Scientist: The target is a baseplate assembly protein, with this sequence: MECSVRVGKVSSVNTQKHAVRVAFSDVSAVSSEIPVLRFANGWAKDNSLPSVGDSVVCVFMGSGVGSGYCLGSFYRSGDSVPGNSDQFGVYFDDGSSFLYDRSKKSFVIVGDLEVSGEIKQGDSS

The starting binder has this sequence: GFYMDIEGYDSIEDLMDDAIYVFEKYSEEEAEELVRKVLEKAKELLRKEGLNLKSEKEIAEFLVDKGILEAKEKLGIKYSEETRERFIKLILQ

Structure prediction before any mutation:
């Protein structure tokens, strides 16, 4: 059985199943609802999905578009990439972010922070 | 099938948006079979929503216009009037 790798655009998102349908212009097809790959493991789980219209990479088992996984979206030529080479983080479309800035040696939160537990601050160095 | 999983749809909007996308790129022979299967599924979903459409022409226009609107809102795709007319005509055959 031969696998295939395809780039397409998200046509619909199912938030309950953490899955998408993806349209592939080169083969004139739209996938089944396929799961989106997660980073997390058994004790930690991420929940992030591409948006409708995003370009995504998918892997399929065999020649069809029915059994596969969406690996995620990517930046294309002409996209505005947030941050800079000293930063590692997540940047949201409203201007909020959560990142590490190595030039400051600091974690940075842009936006409000809501905490349900204690904030523990060290004061020795 | 290979082109789309018609039986897996729960939404008229998603079904018709995807069907028009695929239909526009099909050969003439494949378009007829796609449209027949899409129409069967769309009628099933219409019955579940309880919509009271009176004629085959009203049904065809409703379905195609739903898909065109959905494609524009979700993907920014603007289908030509020729594509609209062709799909409606195939549904009414």

Colleague: Every structure and binding effect here is computed rather than measured.

Scientist: Does the binder hold the target more weakly or more strongly with glycine 8 to serine, aspartate 18 to alanine, alanine 19 to serine and lysine 74 to glutamate?

Colleague: Far more weakly, by prediction. Originally, the backbone of the binder's loop residue Gly8 hydrogen-bonds to target Arg21. Asp18, in helix 1, bonds to target Ser11 and rests against Val30, while Lys74, in helix 3, meets target Val52. Ala19 has no consistent contact. The variant cannot be placed reliably, and no single mutation can be blamed.

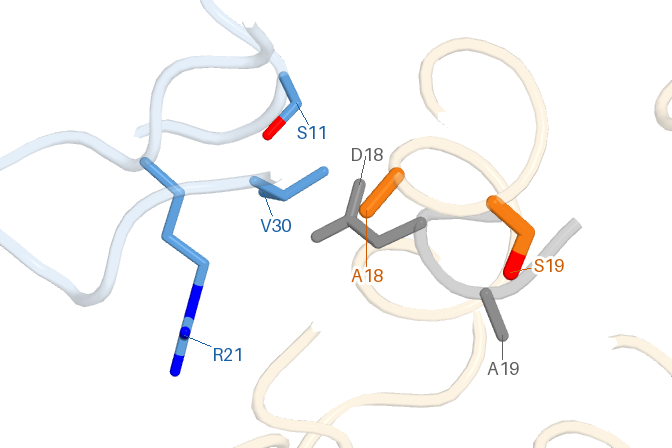
Aspartate 18 to alanine and alanine 19 to serine, with old side chains gray, new ones orange, and target Ser11, Arg21 and Val30 blue. These views use one predicted model apiece and draw its polar contacts as dashes; the text follows the consensus of the predictions, so the two can differ.

Scientist: Does glycine 8 to lysine leave binding intact?

Colleague: No, it is predicted to impair binding. The backbone bond to target Arg21 gives way to an uncertain binding position. A long, positive side chain may be unwelcome beside that arginine.

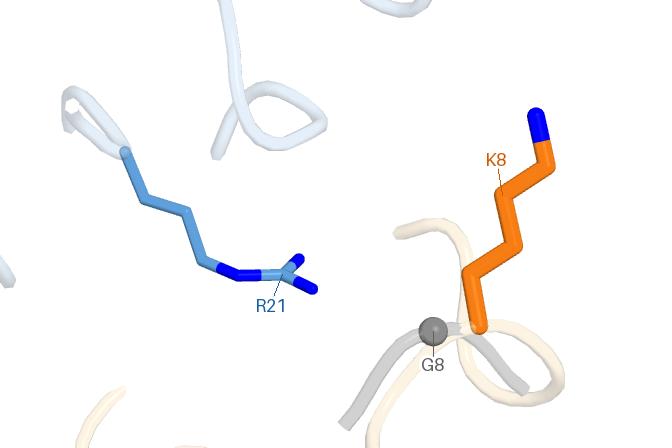
Glycine 8 to lysine, beside target Arg21.

Scientist: Do tyrosine 3 to lysine, aspartate 17 to leucine, aspartate 18 to threonine and leucine 75 to phenylalanine improve binding?

Colleague: No, predicted binding is much worse. The binder's loop residue Tyr3 normally pairs backbones with target Val30, Asp17 grazes target Ser11, and Leu75 leans on target Val52. With no dependable model of the variant, disturbing Asp18's bond to target Ser11 is only one possible cause.

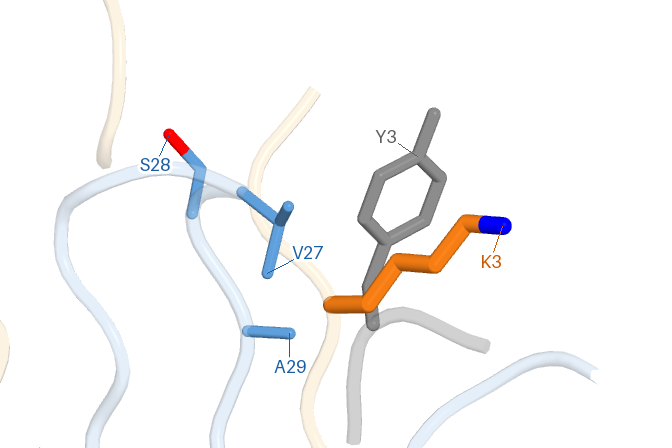
Tyrosine 3 to lysine, with target Val27, Ser28 and Ala29.

Scientist: How does tyrosine 9 to glutamate compare with the running best?

Colleague: Its predicted affinity falls far short. The binder's Tyr9, in a loop, lies against target Arg21, whereas the variant finds no clear placement. Glutamate could attract arginine, so the loss suggests that a broad aromatic surface matters more here than opposite charge.

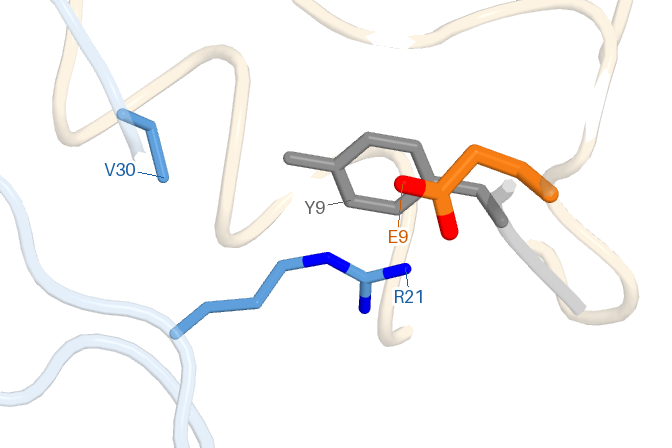
Tyrosine 9 to glutamate, overlaid on the earlier pose, with target Arg21 and Val30.

Scientist: How does tyrosine 21 to threonine change affinity?

Colleague: It is expected to lower it sharply. From helix 1, Tyr21 covers target Ala23 and Ser25 and hydrogen-bonds to the latter's backbone. The variant's contacts are uncertain, but threonine is probably too short to span that patch.

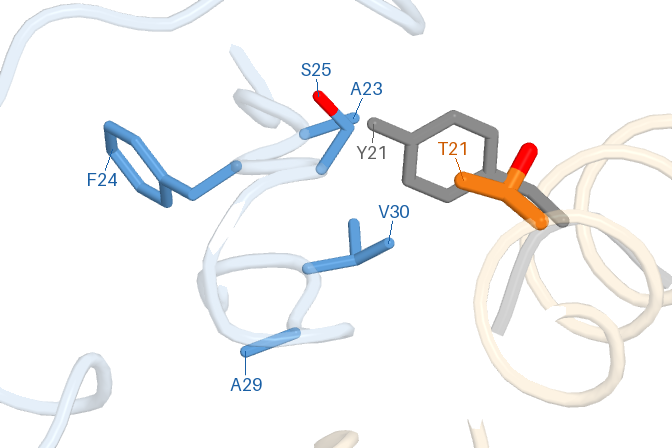
Tyrosine 21 to threonine, facing target Ala23, Phe24 and Ser25.

Scientist: Is binding stronger or weaker with aspartate 14 to histidine, tyrosine 21 to tryptophan, lysine 25 to threonine and leucine 75 to phenylalanine?

Colleague: Much weaker in the prediction, so the starting design remains the running best. In its first helix, Asp14 brushes target Ser12 and Lys25 rests on target Ser28. Tryptophan might be too bulky for Tyr21's site, but four mutations and no trustworthy structure leave that open.

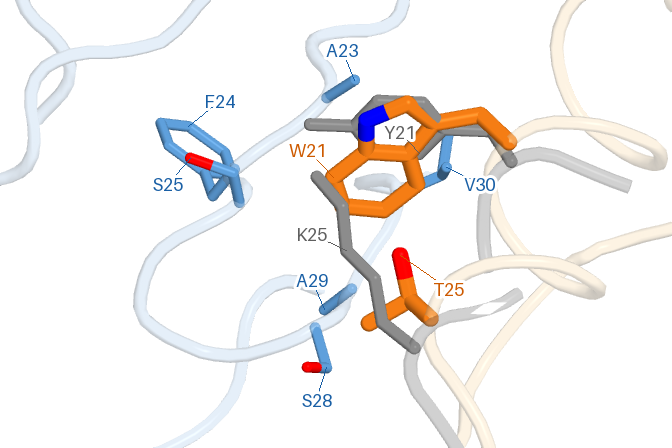
Tyrosine 21 to tryptophan and lysine 25 to threonine, near target Ala23, Ser25 and Ser28.

Scientist: Does tyrosine 21 to phenylalanine preserve binding?

Colleague: Yes, and it is predicted to improve it, so Phe21 is carried forward. Removing the hydroxyl sacrifices the bond to target Ser25, but the ring keeps its packing against Ala23 and Ser25 and adds target Phe24, Ser28 and Val30. It apparently settles better without a polar tip to accommodate.

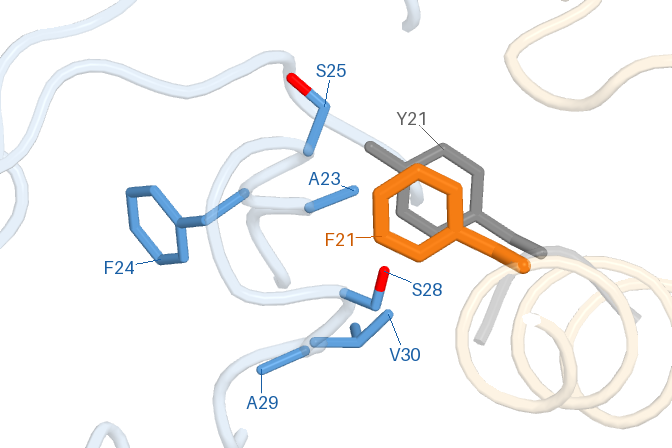
Tyrosine 21 to phenylalanine, among target Ala23, Phe24, Ser25, Ser28 and Val30.

Scientist: Do aspartate 5 to histidine, aspartate 14 to asparagine, aspartate 18 to leucine and lysine 78 to leucine improve binding?

Colleague: No, they make computed binding far worse. In the running best, Asp5 skims target Ser32, Asp14 skims target Ser12, Asp18 sits against target Val30, and loop residue Lys78 has no regular partner. The variant has no convincing placement. Losing three negative charges may matter, but their effects cannot be separated.

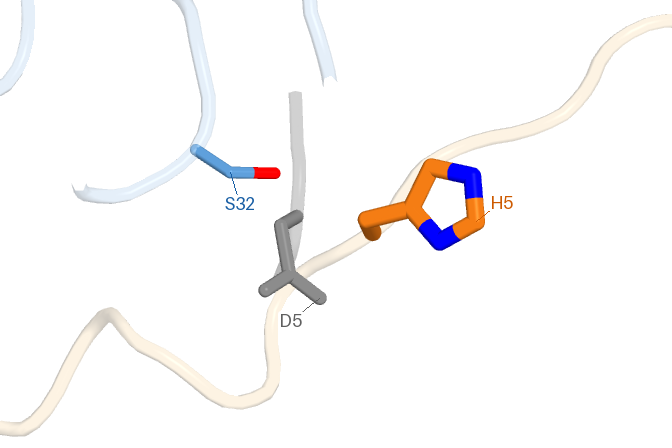
Aspartate 5 to histidine, overlaid on the earlier pose, beside target Ser32.

Scientist: How does the variant with methionine 4 to phenylalanine, isoleucine 6 to valine, valine 22 to isoleucine and lysine 78 to glutamate compare?

Colleague: It falls far below the running best in predicted affinity. Of these binder residues, only Val22 in helix 1 has substantial contact, against target Ser28 and Ala29, while Met4 just reaches target Val30. Larger side chains could crowd that stretch, though the modelled complex is too uncertain to show it.

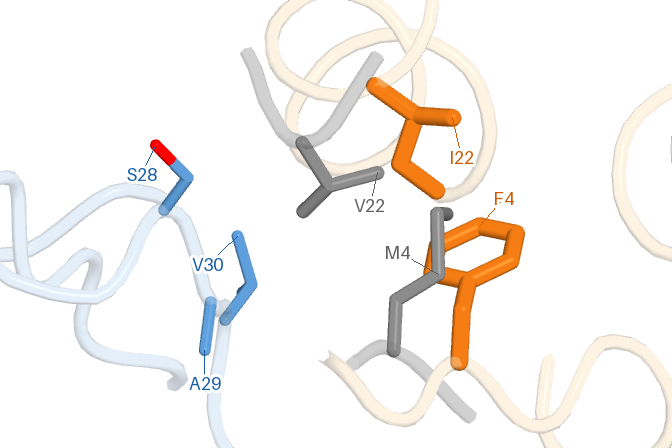
Valine 22 to isoleucine and methionine 4 to phenylalanine, overlaid on the earlier pose, with target Ser28, Ala29 and Val30.

Scientist: What do tyrosine 26 to leucine and lysine 74 to arginine do to affinity?

Colleague: They are predicted to raise it, and both join the running best. Neither old residue has a lasting contact at this stage. Now Leu26, in a loop, lightly touches target Ser28, and Arg74 hydrogen-bonds to the backbone of target Ser11, plausibly helped by arginine's reach and multiple donors.

Elsewhere, target Ser28 trades packing with binder Phe21 and Lys25 for packing with Phe2 and a backbone bond with Tyr3, which also meets target Ser31. Neither mutation can take sole credit.

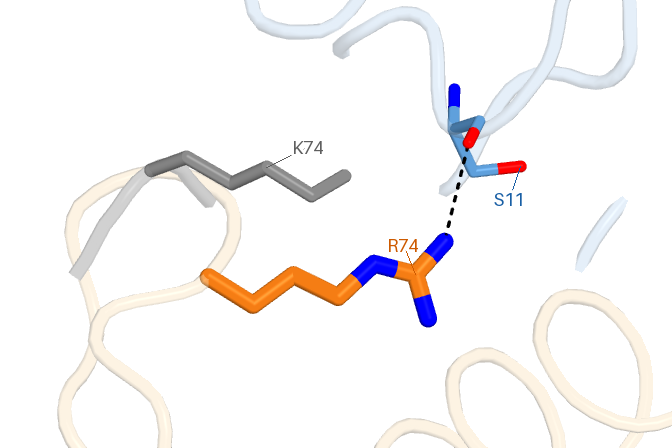
Lysine 74 to arginine, with the old binder overlaid on the new pose, beside target Ser11.

Scientist: Do phenylalanine 21 to valine and arginine 74 to alanine strengthen or weaken binding?

Colleague: They weaken it, according to the prediction. Val21 only grazes target Ala23 and Val30, where the ring covers both plus Phe24 and Ser25. Ala74 loses the bond to target Ser11 and scarcely reaches Val52 and Gly53. Both replacements seem too short, though their shares of the loss are unknown.

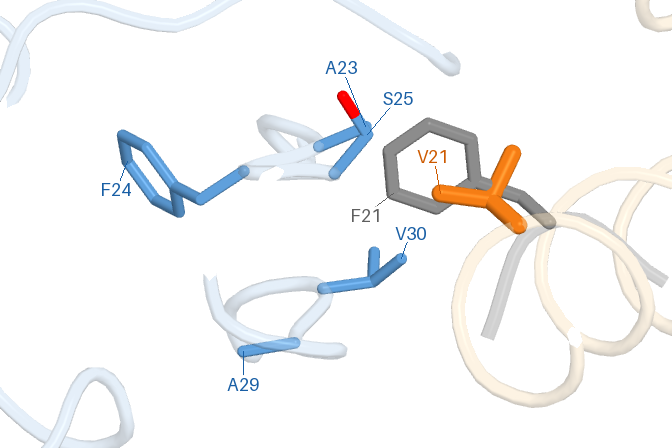
Phenylalanine 21 to valine, with target Ala23, Phe24, Ser25 and Val30.

Scientist: Is binding preserved with glycine 8 to serine, isoleucine 12 to valine, aspartate 17 to valine and lysine 78 to glutamate?

Colleague: Yes, and predicted binding improves, so all four are kept. Ser8 retains the backbone bond to target Arg21 and adds another hydrogen bond to it, something a small hydroxyl-bearing residue is well suited for. Val17 now brushes target Ser11, while Val12 and Glu78, like their predecessors, have no stable contact. Binder Asp14 gains packing with target Ser12, and Arg74 with target Val52, while Tyr3 leaves target Ser31 and Phe21 leaves target Val30.

The new bond is a tempting explanation, but it is not isolated, and Ser8 and Glu78 each also appear in a variant that fares far worse.

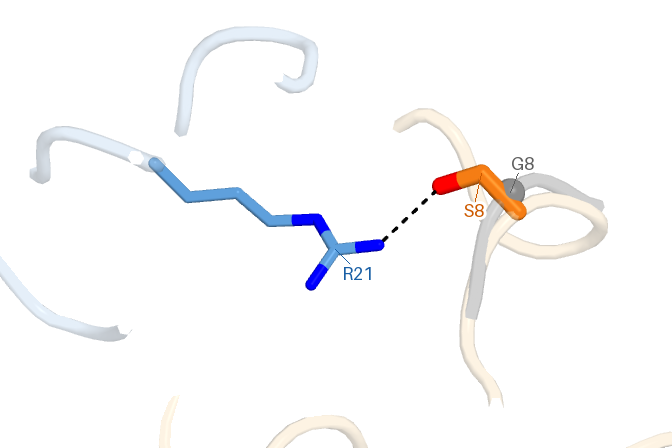
Glycine 8 to serine, beside target Arg21.

Scientist: Does glycine 1 to isoleucine improve binding?

Colleague: No, it is roughly neutral in the prediction and is not kept. Neither residue engages the target steadily from the chain's tip. Binder Phe2 takes over target Val65 and Gly66 from binder Tyr3, which also loses a hydrogen bond to target Ser32. These shifts may offset each other.

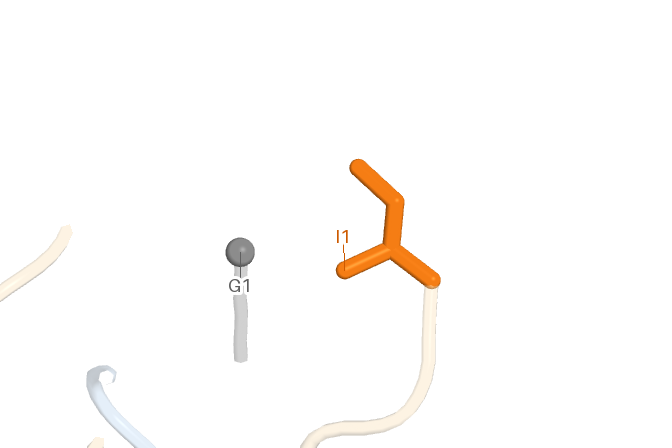
Glycine 1 to isoleucine, with the old binder overlaid on the new pose and no target residue near enough to draw.

Scientist: How does phenylalanine 2 to tyrosine compare with the running best?

Colleague: It matches it closely in predicted affinity, so Phe2 stays. A glancing contact between this loop position and target Ser28 becomes fuller packing, with no evident benefit.

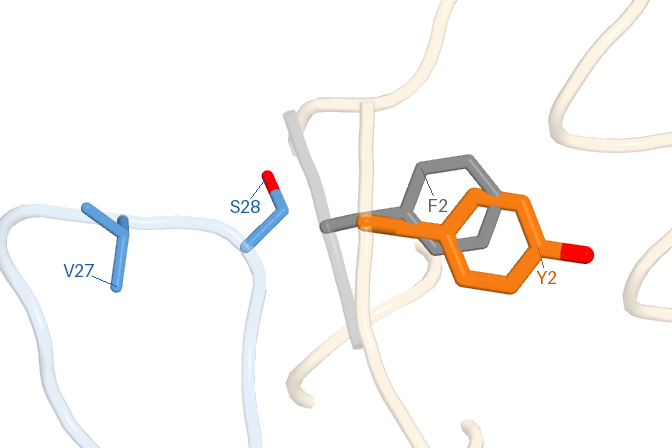
Phenylalanine 2 to tyrosine, near target Val27 and Ser28.

Scientist: How do aspartate 18 to phenylalanine and valine 22 to alanine change affinity?

Colleague: They are expected to lower it greatly, and no reliable arrangement emerges. Phenylalanine cannot reproduce Asp18's side-chain bond to target Ser11, and alanine offers less surface than Val22 to target Ser28 and Ala29. Either or both could be responsible.

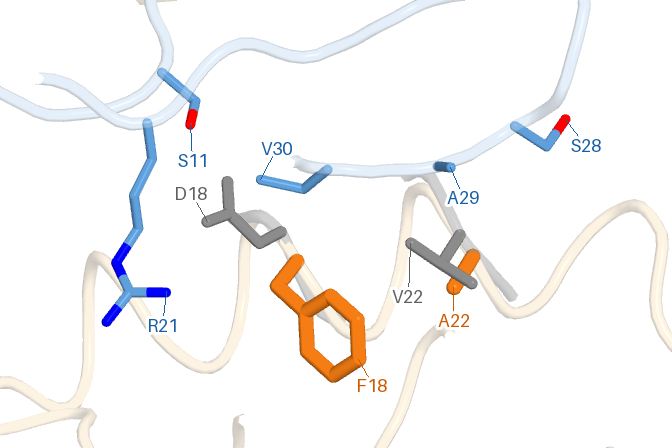
Aspartate 18 to phenylalanine and valine 22 to alanine, with target Ser11, Ser28, Ala29 and Val30.

Scientist: With tyrosine 9 to glutamate and aspartate 18 to isoleucine, is binding tighter or looser?

Colleague: Far looser, by prediction, with no well-defined complex. The variant removes both the ring against target Arg21 and the carboxylate that bonds to target Ser11. Glu9 alone is already very damaging in the starting design, so Ile18's contribution is unclear.

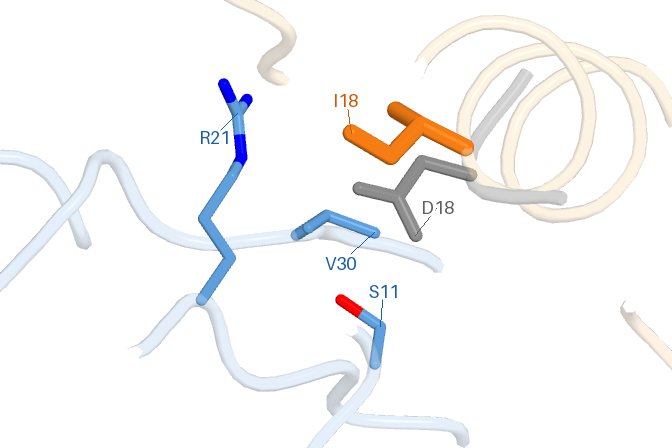
Aspartate 18 to isoleucine, with target Ser11, Arg21 and Val30.

Scientist: Which design is best overall?

Colleague: The one carrying Ser8, Val12, Val17, Phe21, Leu26, Arg74 and Glu78. It is predicted to bind far better than the start, with a confidently modelled interface. Its sequence is: GFYMDIESYDSVEDLMVDAIFVFEKLSEEEAEELVRKVLEKAKELLRKEGLNLKSEKEIAEFLVDKGILEAKERLGIEYSEETRERFIKLILQ

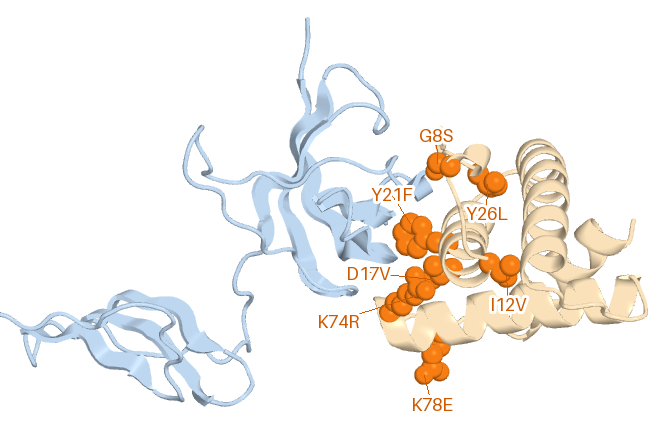
The final complex, with the target pale blue, the binder pale orange and side chains that differ from the start as orange spheres.

Scientist: What does this target want from a binder?

Colleague: The predictions favor two aromatic anchors: tyrosine at binder position 9 against target Arg21, and phenylalanine at 21 over target Ala23, Phe24 and Ser25. Single mutations support both.

With less certainty, because the evidence comes from combined mutations, they favor serine at 8 bonding to target Arg21, aspartate at 18 bonding to target Ser11, valine at 22 against target Ser28 and Ala29, and arginine at 74 reaching target Ser11 and Val52. Backbone bonds from binder Tyr3 to target Val30 and from binder Leu75 to target Lys9 also support the modelled interface, while the mutations at binder positions 1 and 2 make little difference.

They argue against lysine at 8, glutamate at 9 and short side chains at 21. Replacing binder Asp18 also looks risky: every variant that does so is predicted to bind far worse, although none changes it alone.